The target was a sialidase-like protein from Clostridium perfringens: MEAGKLIKEDYTIESWTVFEEALNHAKDLNNDIEATKEGVDEATVRLKEAMNSLEKVNNEGEIVIGPVNNFEASEIAKKNVTVTWSAPESTKGLEGYVLYRDGKKVAEIGAEETSYKFKGLSRHTIYNFKIAAKYSNGELSKKESITLRTAR

The starting design was a 65-residue minibinder with two helices: HQEEEEEERAESEEQIALLEEALQLLESMLAAVEQEPESAYTRRHKRQLRRAMRMARRLLRRLRA

Predicted complex (target, then binder):
Amino acid sequence: MEAGKLIKEDYTIESWTVFEEALNHAKDLNNDIEATKEGVDEATVRLKEAMNSLEKVNNEGEIVIGPVNNFEASEIAKKNVTVTWSAPESTKGLEGYVLYRDGKKVAEIGAEETSYKFKGLSRHTIYNFKIAAKYSNGELSKKESITLRTAR
Amino acid sequence: HQEEEEEERAESEEQIALLEEALQLLESMLAAVEQEPESAYTRRHKRQLRRAMRMARRLLRRLRA
Repeated sequence: MEAGKLIKEDYTIESWTVFEEALNHAKDLNNDIEATKEGVDEATVRLKEAMNSLEKVNNEGEIVIGPVNNFEASEIAKKNVTVTWSAPESTKGLEGYVLYRDGKKVAEIGAEETSYKFKGLSRHTIYNFKIAAKYSNGELSKKESITLRTAR
Repeated sequence: HQEEEEEERAESEEQIALLEEALQLLESMLAAVEQEPESAYTRRHKRQLRRAMRMARRLLRRLRA
């Protein structure tokens, strides 16, 4: 999270720097009587691409990463456990959820899902289950966790 | 805080000024290209200029909101 934030701020500064450089380049060519038409067109494309990068960074800056709510077991059987949850407070950019069993990723499911069944478990055995929300900027929320024993 | 608000306002104003300058340049370039004989080159160049102008306007709307 913190490292990802620092990288994001660097990209934002870089994007504005690239835009200013592209603008100055285009201004220079537009004032240069020896500039070729092809050169001016390329400067236009460069400026357009710099603005596209600004738009992308701005959109990603509006995503607020948040954990799932009410992560609970709804059914605990001998060889399976069903869990349920509610979507995070902030759903902009939410792509889905990642589920873990004893620290290993076992599933990645869509944002429309609010339930998952862990199968293939051993009876009367302690398991830890975790879930994280996954967002379109590549970030994962804090994992919510439950620990329980399957039925006899 | 008042100091943080002033810095954020100054940055936004600078970003707006840069985008306004870019939009003015793009409009001038489009006007110049429109005076040239039609060709595959001028059609492509006008397309790129118009796309850049739309992007600049979108960015300006967001910064001014």

The site was a mostly helical surface of the target, with aromatic and aliphatic side chains (Tyr11, Trp16, Phe19, Leu23, Met51) among charged ones (Glu20, Lys27, Lys37, Asp41, Lys48). All structures and effects on binding below are a model's predictions, not measurements.

Replacements were made in the binder, and each mutant was compared with the current lead. Initially this was the starting design, which had no reliable placement on the target and thus no assignable contacts.

## Mutant 1

Leu19Trp in the first helix and Ala52Val in the second enlarged two nonpolar side chains. The mutant scored below the starting design. It also lacked a reliable placement, so no contacts could explain the difference.

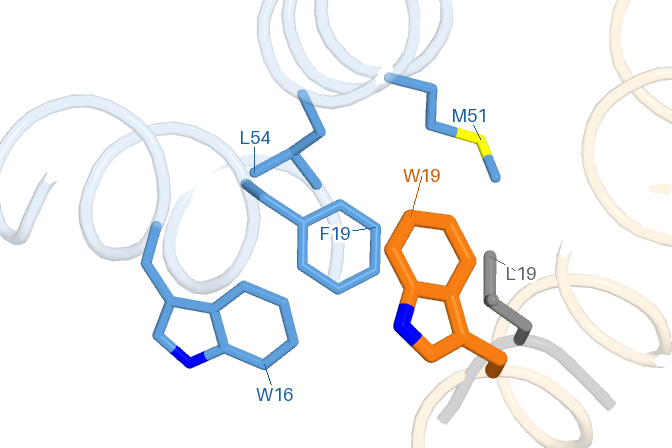
Leu19Trp near target Trp16, Phe19, Met51 and Leu54, with the old side chain gray, the new one orange and target residues blue. Here and below, any dashes link polar atoms that lie close in one sampled model; only those that persist from model to model count as bonds in the text.

## Mutant 2

Ala22Lys added a positive charge to the first helix, and Leu59Phe an aromatic ring to the second. Predicted binding was weaker, and the binder's position remained uncertain.

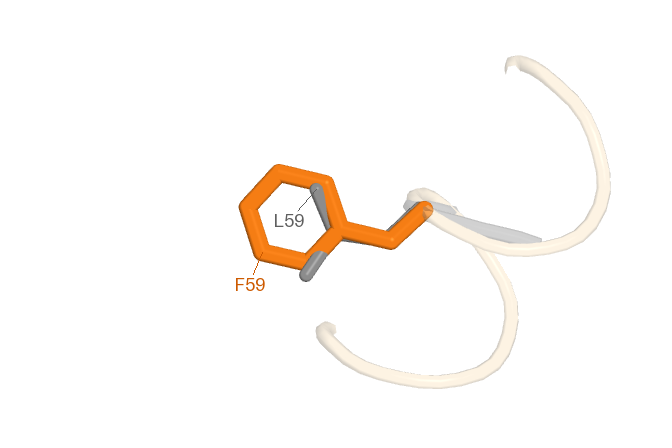
Leu59Phe, with the old binder laid onto the new pose and no target residue close enough to draw.

## Mutant 3

Leu25Met and Ala56Met put a flexible, nonpolar methionine in each helix. The predicted effect was negative, and no definite interface emerged.

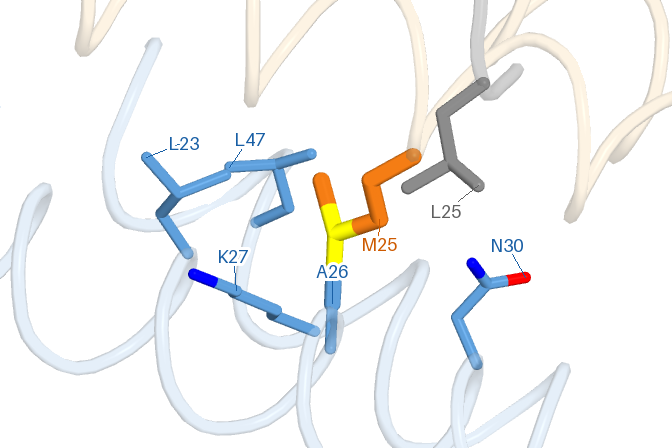
Leu25Met near target Leu23, Ala26, Lys27, Asn30 and Leu47.

## Mutant 4

Arg44Tyr and Ala56Glu made the second helix less positive. The pair was predicted to impair binding, again without a dependable pose to show why.

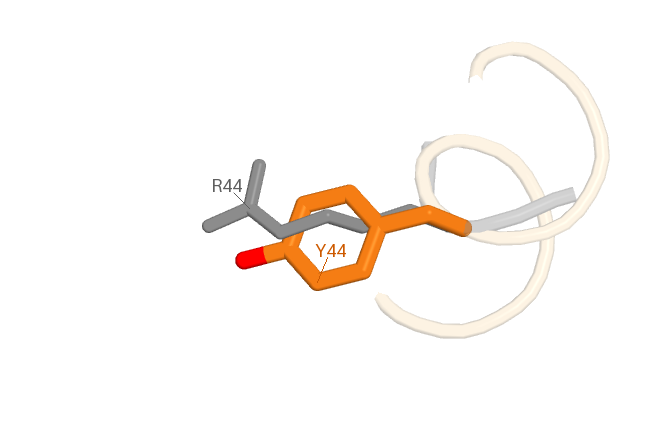
Arg44Tyr, with the old binder laid onto the new pose and no target residue within drawing range.

## Mutant 5

Glu21Trp and Met55Phe gave each helix an aromatic side chain. This mutant was predicted to bind more weakly and found no settled position.

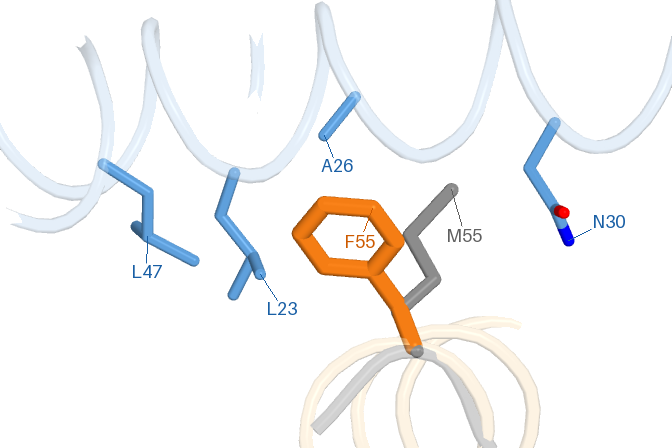
Met55Phe near target Leu23, Ala26, Asn30 and Leu47, with the old binder laid onto the new pose.

## Mutant 6

Glu8Ala removed a charge from the first helix, while Gln48Asn shortened an amide side chain in the second. Predicted binding was much stronger, and this mutant became the current lead.

The binder now had a defined pose. Its Asn48 hydrogen-bonded to target Asp41 and lay against target Val45, whereas its Ala8 made no consistent contact. The shorter amide may have suited the distance to the aspartate, although the two replacements were not tested separately.

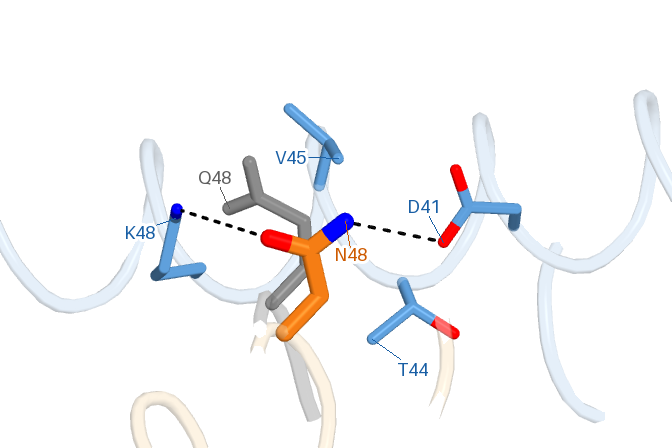
Gln48Asn near target Asp41, Thr44, Val45 and Lys48.

## Mutant 7

Glu11Arg changed a residue with no regular target contact, and Arg51Gln one that lay close to the like charge of target Lys48. The mutant scored above the current lead and succeeded it.

Binder Arg11 remained off the interface, but Gln51 rested against target Lys48 and hydrogen-bonded to it. Exchanging repulsion for a hydrogen bond was a plausible cause, though Arg11 may have contributed.

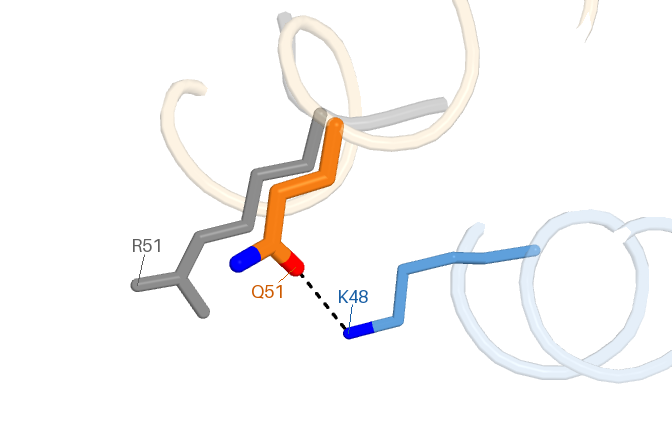
Arg51Gln beside target Lys48.

## Mutant 8

Leu19Trp enlarged a side chain that lay on target Trp16 and Phe19, and Met29Glu put a charge on one that grazed target Asn30, Val40 and Thr44. The predicted effect was strongly negative.

The defined pose was lost. Tryptophan may have crowded the target's rings, or glutamate may have been poorly tolerated beside a partly nonpolar surface.

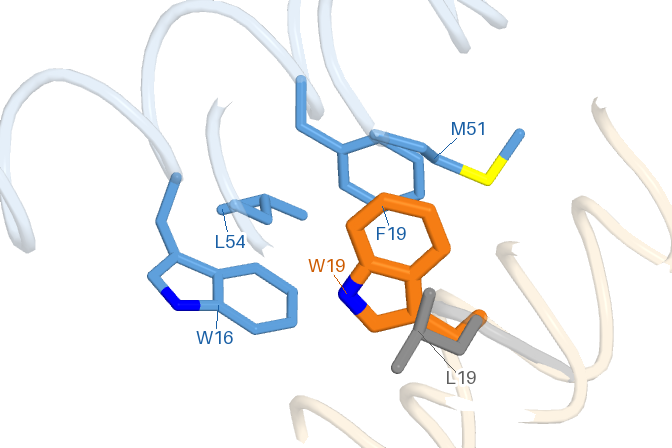
Leu19Trp near target Trp16, Phe19, Met51 and Leu54, with the mutant laid onto the earlier design's pose.

## Mutant 9

Ala52Gly removed a methyl group that rested on target Lys48. Predicted binding was essentially unchanged, and the current lead was kept. Glycine only brushed target Lys48 and Met51, suggesting that the methyl contributed little.

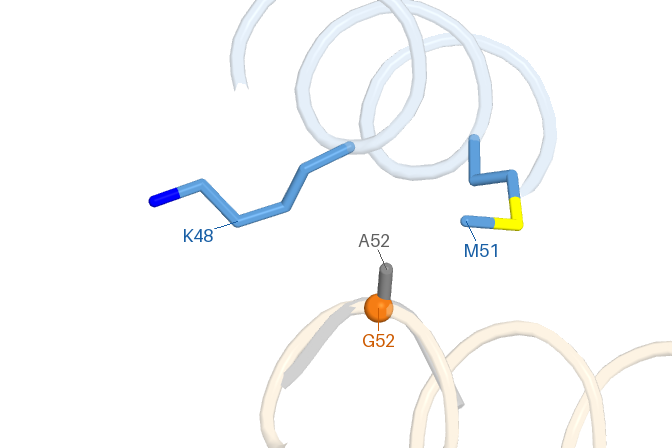
Ala52Gly near target Lys48 and Met51.

## Mutant 10

Leu18Lys altered a first-helix residue that touched target Phe19 and Glu20. It was predicted to improve binding and was carried forward.

The lysine lay against target Trp16 and Phe19. Elsewhere, binder Ala56 reached target Met51, binder Gln15 reached target Tyr11, and binder Leu63 moved from target Trp16 to Tyr11. Lysine's hydrocarbon stem can cover aromatic rings, and its charge probably suited the neighborhood of target Glu20, although no salt bridge was seen.

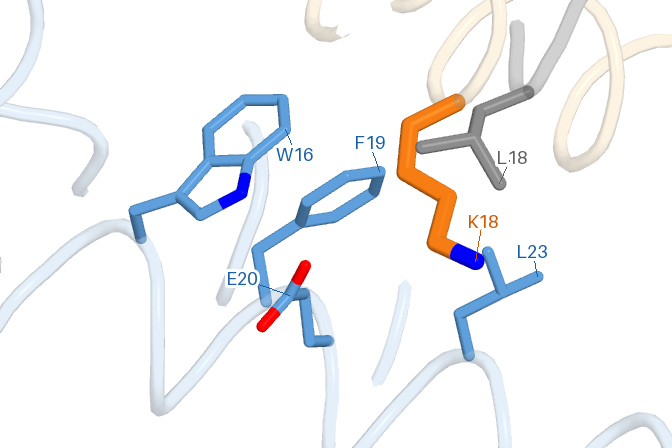
Leu18Lys near target Trp16, Phe19, Glu20 and Leu23.

## Mutant 11

Glu21Trp replaced a residue that touched target Leu23 and formed a salt bridge with target Lys27. His45Lys replaced one that lay on target Val40, Asp41 and Thr44, hydrogen-bonding to the last. The mutant scored far below the current lead.

No reliable pose remained. Tryptophan could not preserve the salt bridge, and lysine may have fitted less well than the compact histidine ring; either could have been responsible.

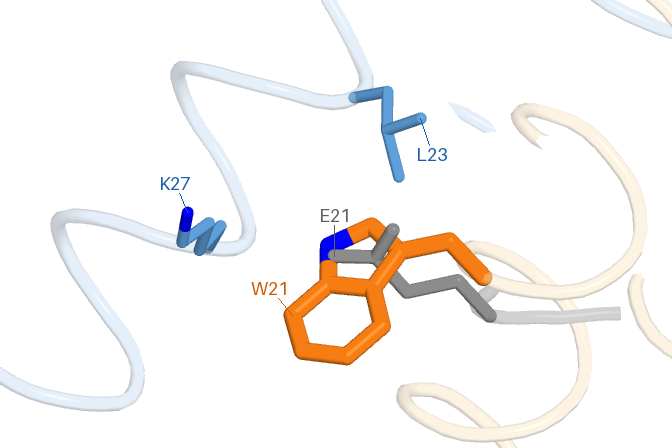
Glu21Trp near target Leu23 and Lys27.

## Mutant 12

Ala52Gln and Leu59Phe enlarged two second-helix residues, the former touching target Lys48 and the latter target Met51 and Leu54. Predicted binding was much weaker.

The glutamine hydrogen-bonded to the backbone of target Lys48, and the phenylalanine added a contact with target Glu55. However, the binder shifted: its Glu21 left target Leu23 and Lys27, and its Gln15 left target Tyr11. The added bulk may have pushed the helices out of their better fit.

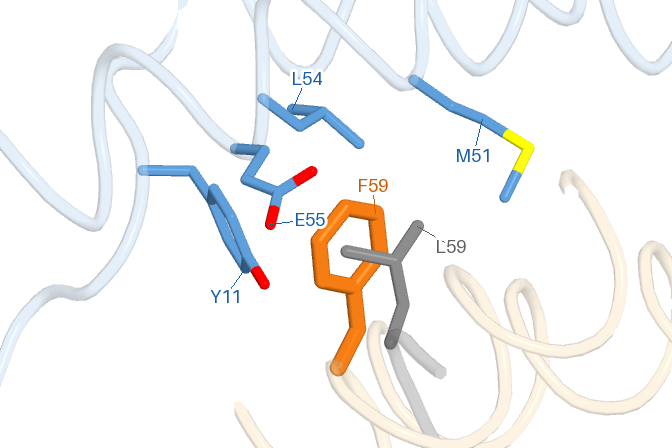
Leu59Phe near target Tyr11, Met51, Leu54 and Glu55.

## Mutant 13

Lys18Met changed the residue on target Trp16 and Phe19, and Leu49Met the one on target Thr44. This mutant was predicted to bind far more weakly.

Binder Met49 still touched target Thr44, while Met18 touched target Trp16 and Glu20 but not Phe19. Binder Gln15 lost target Tyr11, Ala22 lost target Leu23, and His45 lost its hydrogen bond. Together with mutant 10, this suggested a preference for charge at position 18, though Met49 may have shared the blame.

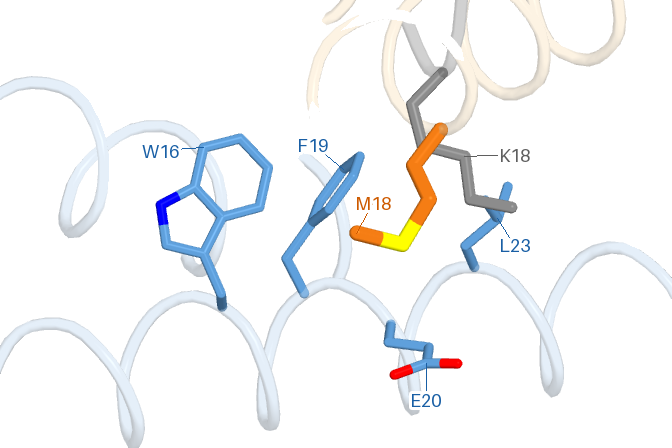
Lys18Met near target Trp16, Phe19, Glu20 and Leu23.

## Mutant 14

Leu19Gly deleted the side chain lying on target Trp16 and Phe19. The predicted effect was about neutral, and the replacement was not retained.

Glycine made no lasting contact, and binder Gln15 and Glu21 lost contacts too. Binder Leu59 reached target Phe19, perhaps compensating, but the contacts did not fully explain this tolerance.

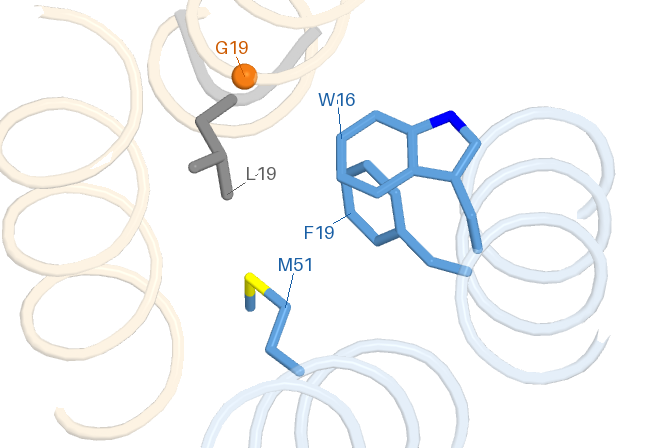
Leu19Gly near target Trp16, Phe19 and Met51.

## Mutant 15

Tyr41Phe removed the hydroxyl from a residue that touched target Lys37 and hydrogen-bonded to its backbone. Met55Ile introduced branching in a side chain lying on target Lys48, Met51 and Asn52. The pair was predicted to bind more tightly and became the current lead.

Binder Phe41 spread across target Lys37, Glu38 and Asp41, while Ile55 kept the same three partners. Broader ring packing or the more rigid isoleucine may have outweighed the loss of two hydrogen bonds: the tyrosine's, and that from binder His45 to target Thr44.

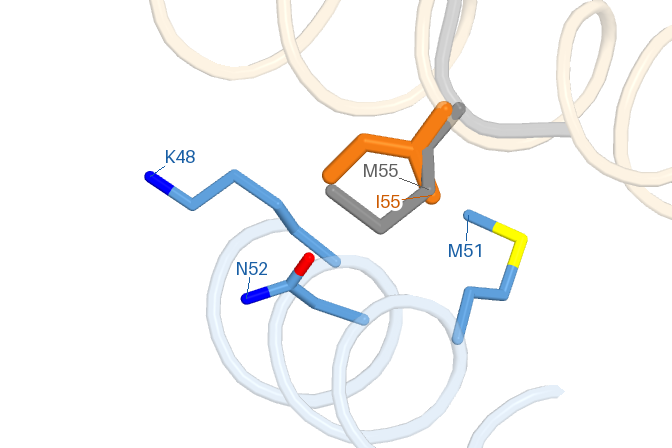
Met55Ile near target Lys48, Met51 and Asn52.

## Mutant 16

Glu5Ser changed a residue away from the interface, and Gln15Arg one that touched target Tyr11 and Trp16. The mutant scored about level with the current lead, which stayed in place.

Binder Ser5 found no partner. Arg15 still touched target Trp16, formed a salt bridge with target Asp10 and hydrogen-bonded to the backbone of target Tyr11. These bonds may have barely repaid the cost of immobilizing and desolvating an arginine.

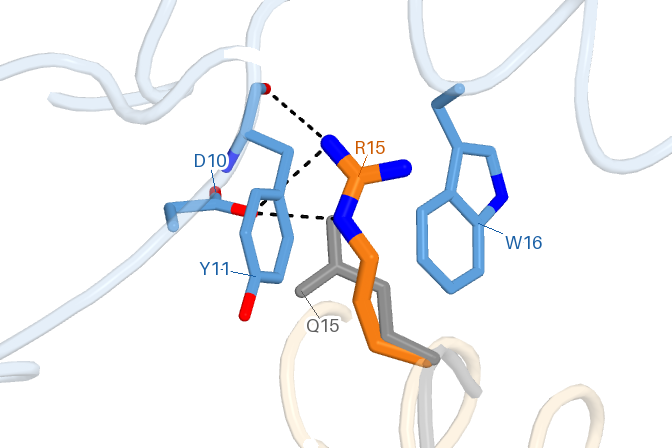
Gln15Arg near target Asp10, Tyr11 and Trp16, with the old binder laid onto the new pose.

## Mutant 17

Glu5Ser was paired with Ala32Thr, at another position without a persistent target contact. Predicted binding hardly changed, and neither was kept.

Neither new side chain engaged the target. Binder Arg58 and Arg62 gained salt bridges with target Glu55 and Glu62, respectively, but such peripheral pairs were perhaps too exposed to water to matter.

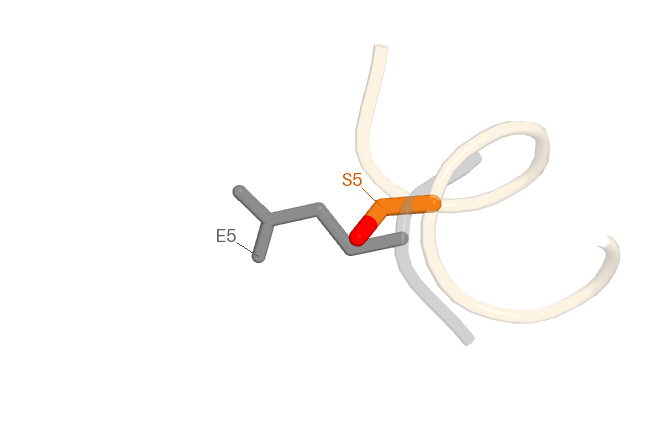
Glu5Ser, with the old binder laid onto the new pose and no target residue near enough to draw.

## Mutant 18

Ala52Gly again removed the methyl touching target Lys48, now with Lys18, Phe41 and Ile55 in the binder. The predicted effect was negligible, and alanine was retained.

Glycine skimmed target Lys48 and Met51, while binder Leu19 lost target Trp16 and binder Ala22 lost target Leu23. Once more, the methyl appeared dispensable.

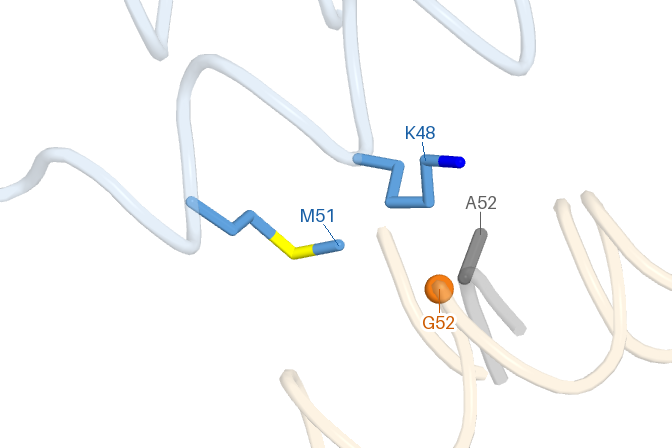
Ala52Gly beside target Lys48 and Met51.

## The final design

The best design overall was mutant 15: HQEEEEEARARSEEQIAKLEEALQLLESMLAAVEQEPESAFTRRHKRNLRQAMRIARRLLRRLRA

It carried Glu8Ala, Glu11Arg, Leu18Lys, Tyr41Phe, Gln48Asn, Arg51Gln and Met55Ile. Its interface was confidently modelled, and its predicted binding was far stronger than that of the starting design.

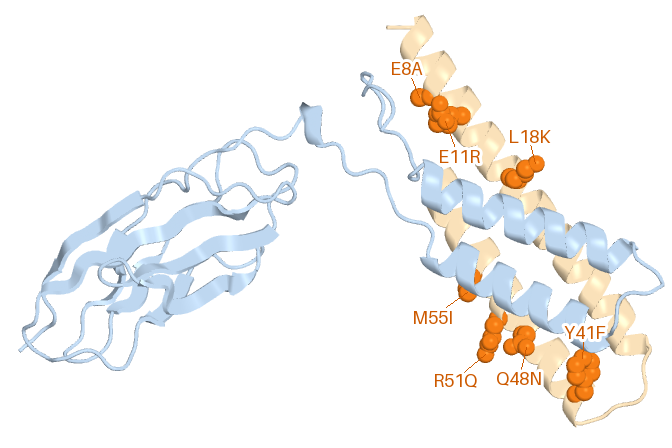
The final complex, with the target pale blue, the binder pale orange and side chains that differ from the start as orange spheres.

On the binder's first helix, the predictions favored lysine at position 18, over target Trp16 and Phe19 and beside Glu20; this was the only gain traced to a single replacement. Binder Glu21 paired with target Lys27, while Ala22 and Leu25 covered the surface from target Phe19 to Asn30.

On the second helix, they favored neutral amides facing the target's charges: binder Asn48 at target Asp41, and binder Gln51 at target Lys48. Nonpolar packing flanked these, with binder Phe41 near target Lys37, and binder Ile55 and Leu59 on target Met51. Binder Arg44 and His45 also met target Asp41.

The predictions argued against a positive charge facing target Lys48, methionine at binder positions 18 and 49, and extra bulk at binder positions 19, 21, 52 and 59, although all this evidence came from paired replacements. Glycine was tolerated at binder position 19 or 52, and additional salt bridges at the rim brought no predicted benefit.